The target, a phage associated protein: MKIDYINFFEQVVPDWMRESNVKMQEVGFNTEAYWQWANQSIVAICEKYGNDSLINGQFHLIWEWLEDKANGG

The starting binder, a nanobody: QVQLQESGGGLVQAGGSLRLSCAASGTLIFLLPVGWYRQAPGKERELVAGITTGGRTEYADSVKSRFTISRDNAKNTVYLQMNSLKPEDTAVYYCAALLSSSVGTYYWGQGTQVTVSS

Predicted starting complex, target first:
């Protein structure tokens, strides 16, 4: 499978960030509902790309960044 | 749905080794901190080993240097390598993943029995 990394960074990541903002407004940041959604949505994207290391690495970074914000960082 | 499934338990003689596996589905194992816990009959469940999302490990004093936790992201699996096993290591071993520490949501596996005979 050939991965379109440009589309990933131009479309998939920004779309996910927008969806995340909408989800935070719907259920609140740092809620069980938010984190369950985040897990499910990230898994779906990562599996769609065959668990490519760059794709997974980007969402690993986003997840850690959100966890840090949830803990006051 | 996040699910964790342990395997690799069994009966082993003292001094022997076992490797436990915790296979995850519905999540990616690098997103969540994972721990191995054990519970012997009549005792409370205790943390044995943990691995953070960044790969840092921690161990209970009773198993330090004998047990090793590791993660294989390609297989979506966390392992517990148990060496130099003792009868007091006999317990049901559980893996658990933490969705968020501030919310306190854990996902638990069903457990796998480890029995160490003298």
């Amino acid at each position: 499978m050939k991965i379109d990394y440009i589309n990933f960074f131009e479309q998939v990541v920004p779309d996910w960030m927008r969806e995340s903002n909408v989800k935070m407004q719907e259920v609140g940041f740092n809620t069980e509902a938010y984190w369950q959604w985040a897990n499910q949505s990230i898994v779906a994207i990562c599996e769609k790309y065959g668990n490519d290391s760059l794709i997974n690495g980007q969402f690993h970074l986003i997840w850690e960044w959100l966890e840090d914000k949830a803990n006051g960082g | 749905q996040v699910q964790l499934q342990e395997s690799g338990g069994g009966l082993v003689q003292a001094g022997g080794s076992l490797r436990l596996s915790c296979a995850a589905s519905g999540t990616l194992i690098f997103l969540l901190p994972v721990g191995w816990y054990r519970q012997a009959p009549g005792k409370e469940r205790e943390l044995v080993a943990g691995i953070t999302t960044g790969g840092r490990t921690e161990y209970a004093d009773s198993v330090k240097s004998r047990f090793t936790i590791s993660r294989d992201n390609a297989k979506n699996t966390v392992y517990l390598q148990m060496n130099s096993l003792k009868p007091e290591d006999t317990a049901v071993y559980y893996c658990a993943a933490l969705l968020s520490s501030s919310v306190g949501t854990y996902y638990w596996g069903q457990g796998t029995q480890v029995t160490v005979s003298s």

The site is mostly helical. The target's Trp35, Val43, Cys46 and Trp63 offer nonpolar surface among polar residues such as Asn39, His60 and Glu64, and all three binder loops (CDR1, CDR2 and CDR3) reach it. Residues are numbered sequentially, not by an antibody scheme. All structures and binding effects here are computed, not measured. Each round mutates the best design so far and is compared with it.

In round 1, how would serine in place of Thr27, a CDR1 residue hydrogen-bonded to the target's Asn39, change the interaction?

Prediction: It would weaken it. The hydrogen bond survives, and the binder's Leu31 gains contact with the target's Ile42, so the contacts don't explain the loss. Threonine's methyl group may help shape the loop.

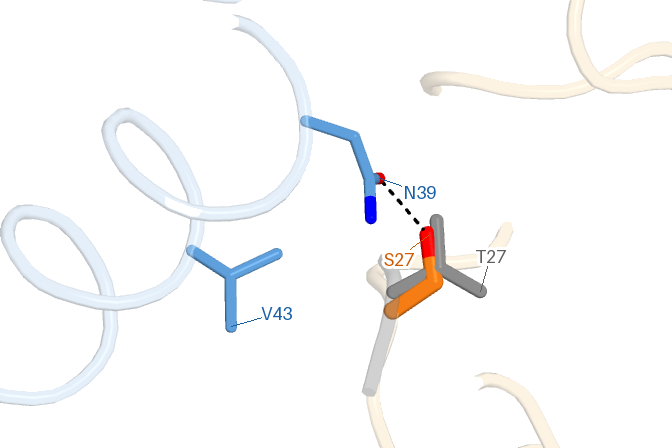
Serine in place of Thr27 near the target's Asn39 and Val43, with the old side chain gray, the new orange and target residues blue. Only one of the repeated predictions is pictured each time, with dashes for its possible hydrogen bonds; the text counts only contacts that most of the models share.

Is round 2's arginine in place of Phe30 tolerated? This CDR1 residue rests against the target's Asn56 and His60, and its backbone hydrogen-bonds to His60.

Prediction: No, much affinity is lost. Arginine only grazes that patch. The binder's Leu31 picks up His60, but Leu28 loses the target's Val43. A flexible, charged chain probably cannot stand in for the flat ring.

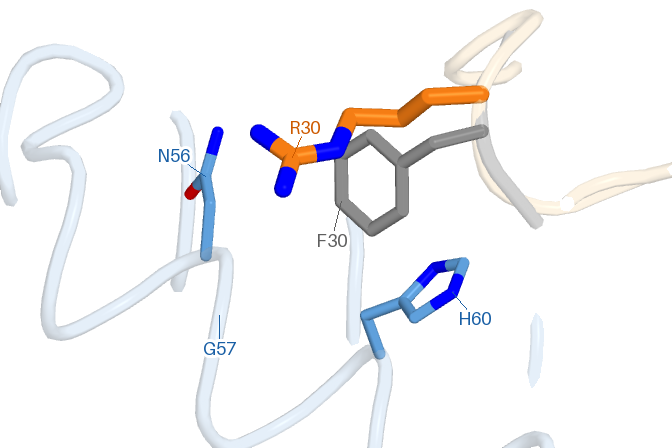
Arginine in place of Phe30, with the target's Asn56, Gly57 and His60.

Is the interaction likely to be reinforced by round 3's threonine in place of Gly54 (CDR2), with alanine for Ser100, asparagine for Ser102 and aspartate for Tyr107 (CDR3)? Ser100 meets the target's Trp35 and Ser102 hydrogen-bonds to Asn30, while Gly54 and Tyr107 only brush Glu64 and Gln36, respectively.

Prediction: No, likely badly undermined. No reliable bound arrangement emerges, and no single mutation can be blamed.

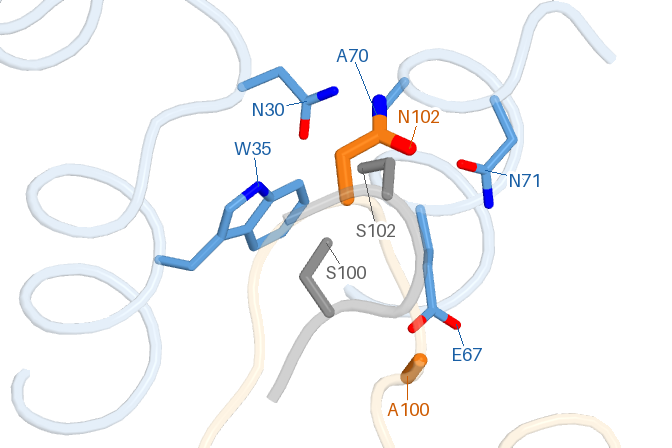
Asparagine for Ser102 and alanine for Ser100, near the target's Asn30, Trp35 and Glu67.

Round 4 puts asparagine in place of Thr27, methionine for Leu28, glycine for Phe30 and serine for Thr53. The old residues touch the target's Asn39, Val43 and Cys46, Asn56 and His60, and Glu64, respectively. Is predicted binding increased, decreased or unchanged?

Prediction: Greatly decreased. The binder cannot be placed with confidence. Losing the Phe30 ring is a plausible cause, though not isolated here.

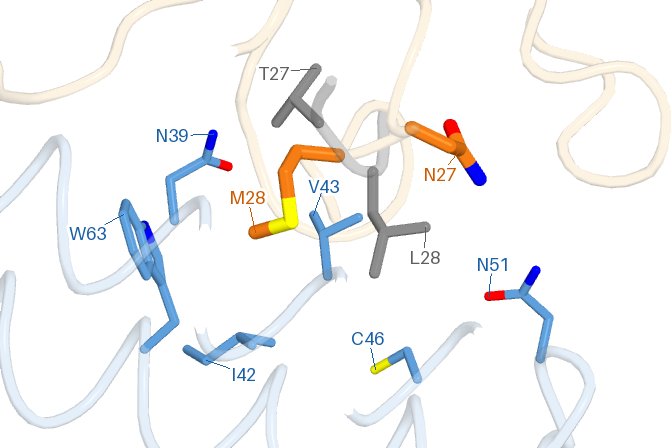
Methionine for Leu28 and asparagine for Thr27, near the target's Asn39, Val43 and Cys46.

In which direction does round 5 push computed binding, with isoleucine in place of both Thr27 and Leu28, glycine for Leu31 and serine for Leu99? Thr27 and Leu28 meet the target's Asn39, Val43 and Cys46. Leu31 and CDR3's Leu99 share its Trp63, and Leu99 also reaches Trp35 and Gln36.

Prediction: Sharply downward. The complex is left uncertain, perhaps because two nonpolar partners of Trp63 disappear together.

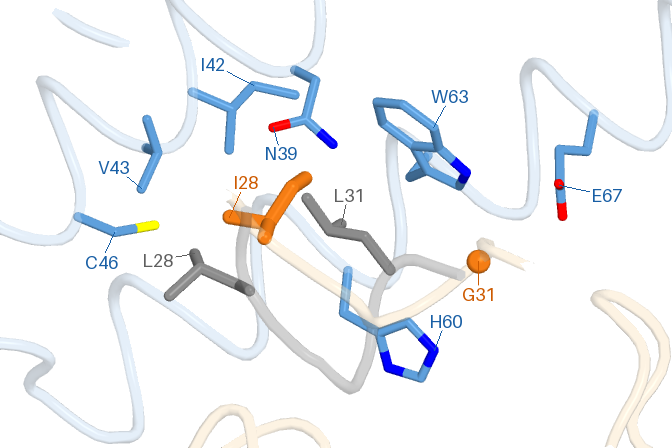
Isoleucine for Leu28 and glycine for Leu31, near the target's Val43, Cys46 and Trp63.

Is round 6's variant predicted to bind more weakly or more strongly? It has leucine in place of Phe30, isoleucine for Leu99, leucine for Ser100 and glycine for Ser102, altering the partners of the target's His60, both tryptophans and Asn30.

Prediction: Much more weakly, most likely. No dependable binding mode appears. Nonpolar character alone seems insufficient, though the mutations' effects cannot be separated.

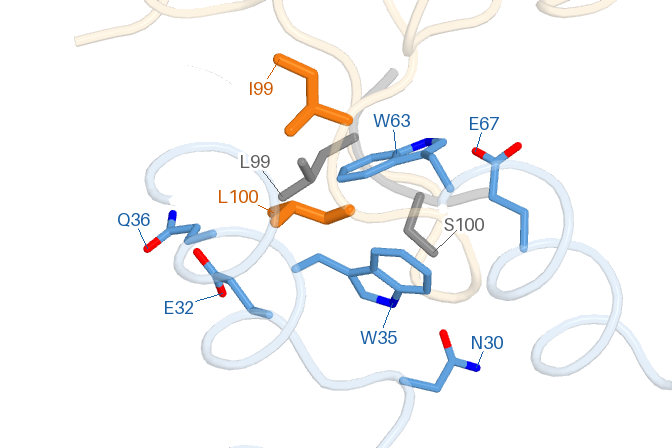
Leucine for Ser100 and isoleucine for Leu99, near the target's Trp35, Gln36 and Trp63.

In round 7, how would glycine in place of Ser101, a CDR3 residue that skims the target's Asn71, change the interaction?

Prediction: It likely wouldn't change it. Glycine makes only glancing contact with the target's Glu67, and the serine hydroxyl seems to add little in this design.

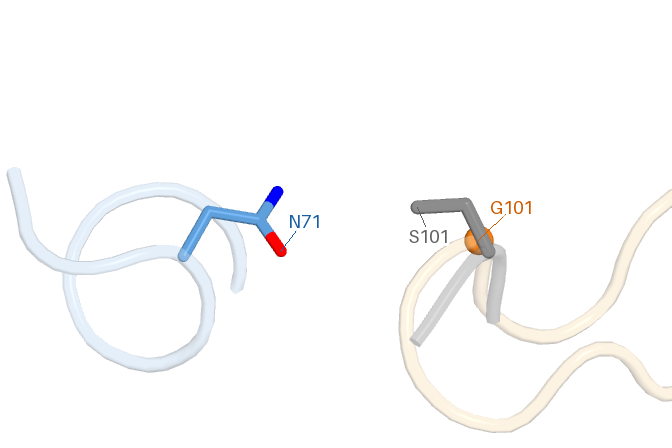
Glycine in place of Ser101, with the target's Asn71.

Is affinity expected to survive round 8's leucine in place of Phe30, valine for Leu31, methionine for Leu99 and lysine for Val103? The first three cover the target's His60, Trp63 and Trp35, while Val103 lies along Asn30, Thr31 and Glu32.

Prediction: No, affinity falls steeply. There is no trustworthy complex to inspect. Reshaping several nonpolar contacts at once may spoil the fit.

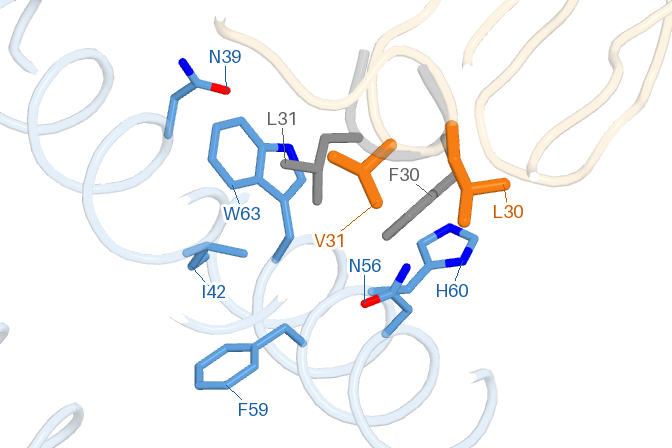
Valine for Leu31 and leucine for Phe30, laid onto the earlier design's pose near the target's Asn56, His60 and Trp63.

Is the interaction likely to be reinforced in round 9 by aspartate in place of Gly26, whose backbone hydrogen-bonds to the target's Asn39?

Prediction: No, likely severely undermined. The binder finds no convincing position. CDR1 may need glycine's backbone freedom, or a negative charge may suit this acidic target poorly.

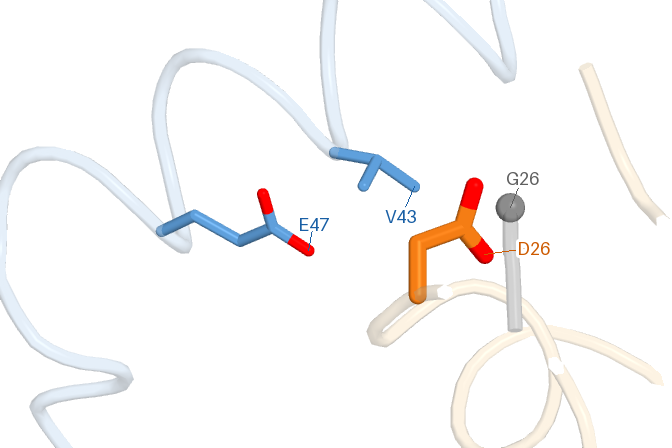
Aspartate in place of Gly26, with the target's Val43 and Glu47.

Round 10 puts phenylalanine in place of both Leu28 and Leu31, lysine for Leu99 and glycine for Tyr107. The leucines cover the target's Val43, Cys46 and both tryptophans, and Tyr107 grazes Gln36. Does modelled binding increase, decrease or hold?

Prediction: It decreases greatly. The docking is unreliable. Crowding by the rings or a charge beside the tryptophans could contribute.

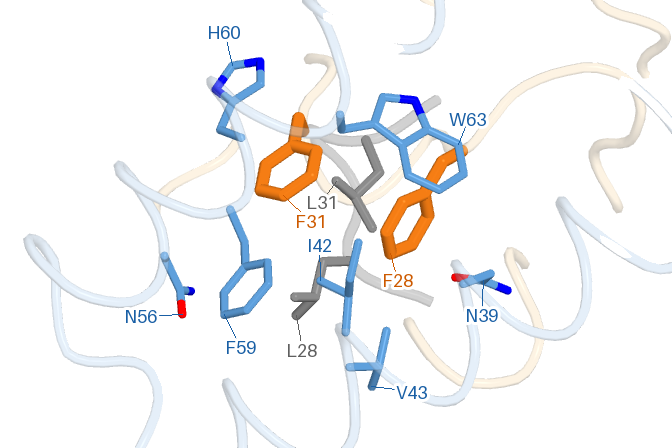
Phenylalanine for Leu31 and Leu28, near the target's Ile42, Val43 and Trp63.

Which way does round 11's isoleucine in place of Tyr107, which has only slight contact with the target's Gln36, push predicted binding?

Prediction: Far downward, with no credible bound structure. So faint a contact doesn't explain this. The tyrosine may support the shape of CDR3.

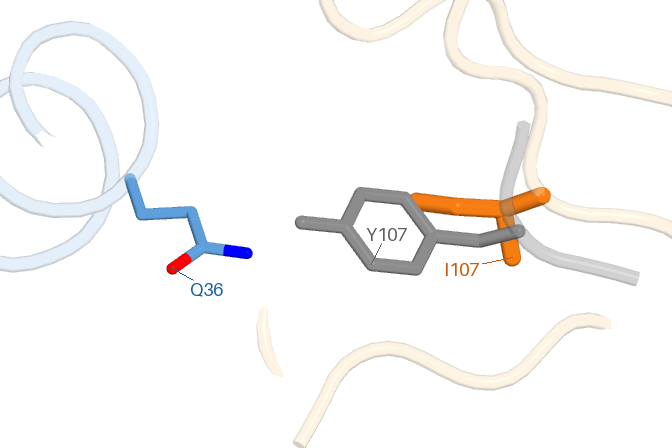
Isoleucine in place of Tyr107, with the target's Gln36.

Would round 12's isoleucine in place of Leu99, which bridges the target's Trp35, Gln36 and Trp63, be expected to give weaker or stronger binding?

Prediction: Weaker, most likely. Isoleucine keeps Trp35 and Gln36 but loses Trp63, probably because it branches closer to the backbone. The binder's Gly54 gains a backbone hydrogen bond to the target's Glu64, while Gly26 loses its bond to Asn39.

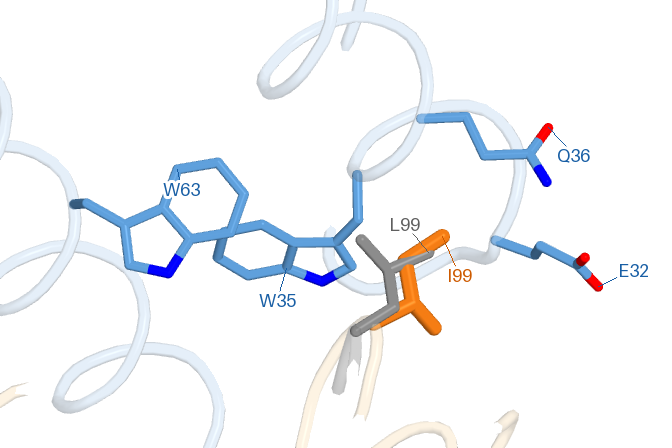
Isoleucine in place of Leu99, with the target's Trp35, Gln36 and Trp63.

In round 13, how would alanine in place of Leu99, between the same target tryptophans, change the interaction?

Prediction: It would weaken it greatly, leaving no well-defined complex. Together with round 12, this suggests that the position needs both leucine's bulk and its shape.

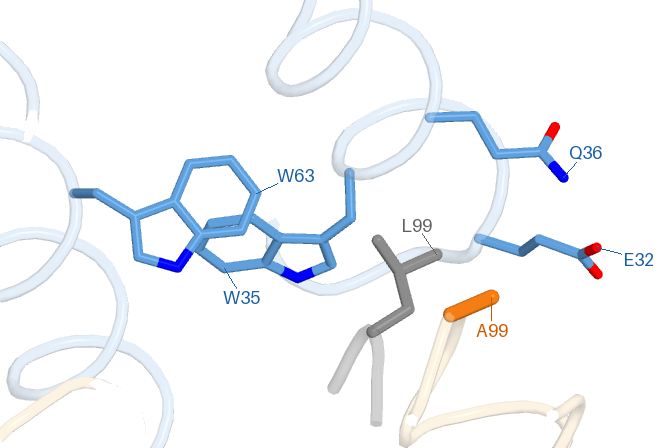
Alanine in place of Leu99, with the target's Trp35, Gln36 and Trp63.

Are round 14's histidine in place of Gly54, asparagine for Glu58, alanine for Ser102 and proline for Gly104 tolerated? Gly54 brushes the target's Glu64, Ser102 hydrogen-bonds to Asn30, and the other two make no lasting contact.

Prediction: Yes, and affinity even improves, so all four are kept. His54 lies against the target's Glu64 and hydrogen-bonds to Asp68, and Ala102 rests on Asn30. Asn58 and Pro104 stay off the target. The binder's Leu31 gains Ile42, while Gly26 loses its bond to Asn39. Histidine may suit the acidic patch and proline may stiffen CDR3, but neither is tested alone.

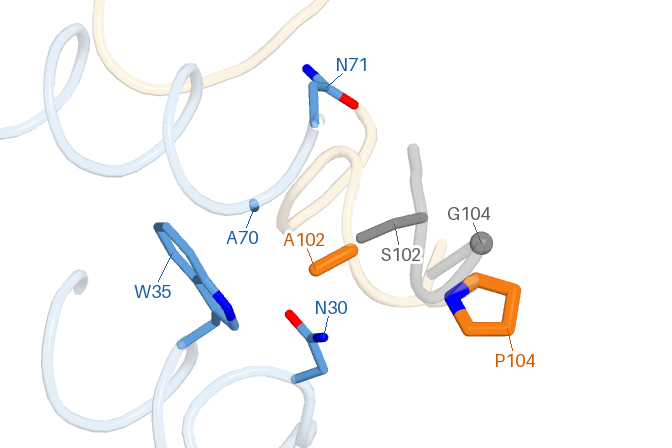
Alanine for Ser102 and proline for Gly104, near the target's Asn30, Trp35 and Ala70.

Is the interaction likely to be reinforced in round 15 by lysine in place of Pro33, a CDR1 residue just within reach of the target's Glu67?

Prediction: Yes, likely reinforced, and the lysine is carried forward. It makes no steady contact itself, but the binder's Leu31 and Leu99 now meet the target's Asn39, and Tyr107 hydrogen-bonds to Gln36. The benefit may come from a resettled loop or longer-range charge attraction.

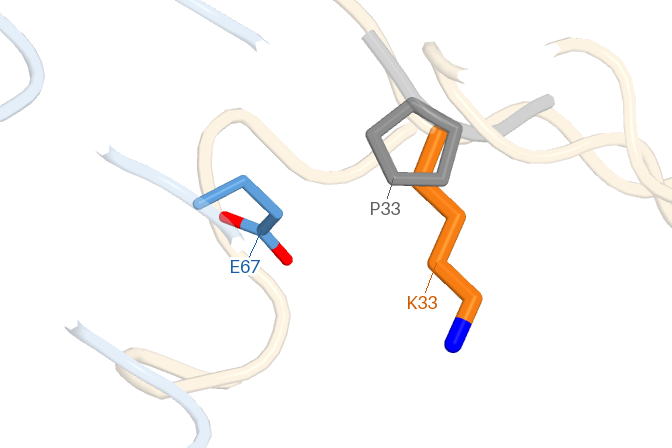
Lysine in place of Pro33, with the target's Glu67.

Round 16 puts histidine in place of Thr105, which sits in CDR3 against the target's Glu32. Is computed binding increased, decreased or unchanged?

Prediction: Increased, so this mutation stays too. Histidine keeps the Glu32 contact, and its polar ring may suit the acid better. The binder's Gly26 regains its hydrogen bond to the target's Asn39, and Phe30 and Thr53 form bonds to His60. Leu31 lets go of Asn39 and Ile42, and Ala102 of Asn30.

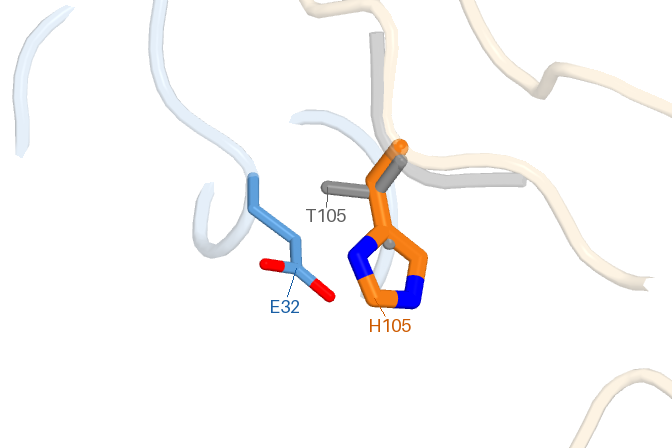
Histidine in place of Thr105, with the target's Glu32.

The overall best combines rounds 14, 15 and 16, has a confidently modelled interface, and is predicted to bind far better than the start: QVQLQESGGGLVQAGGSLRLSCAASGTLIFLLKVGWYRQAPGKERELVAGITTHGRTNYADSVKSRFTISRDNAKNTVYLQMNSLKPEDTAVYYCAALLSSAVPHYYWGQGTQVTVSS

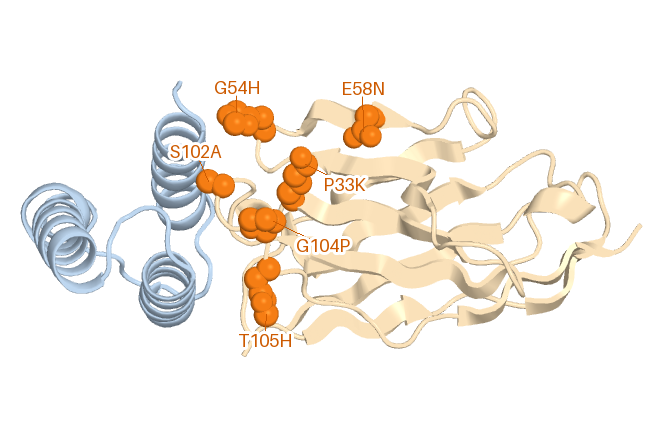
The whole final complex, with the target pale blue, the binder pale orange and side chains that differ from the start as orange spheres.

What does this target want? The predictions favor a nonpolar core on the binder: Leu28 on the target's Val43 and Cys46, Phe30 on Asn56 and His60, Leu31 on Trp63, and Leu99 spanning Trp35 and Trp63. Single mutations support Phe30 and Leu99, as well as Gly26 and Thr27 beside the target's Asn39 and Tyr107 beside Gln36. Leu28 and Leu31 were changed only in groups.

Around that core, the predictions favor polar side chains facing the target's acids: His54 at Glu64 and Asp68, His105 at Glu32, and Ser100 and Ser101, which end up hydrogen-bonded to Glu67. They also favor lysine over proline at binder position 33. They argue against aspartate at 26, serine at 27, arginine at 30, a smaller or differently branched residue at 99, isoleucine at 107, and replacing several core residues at once.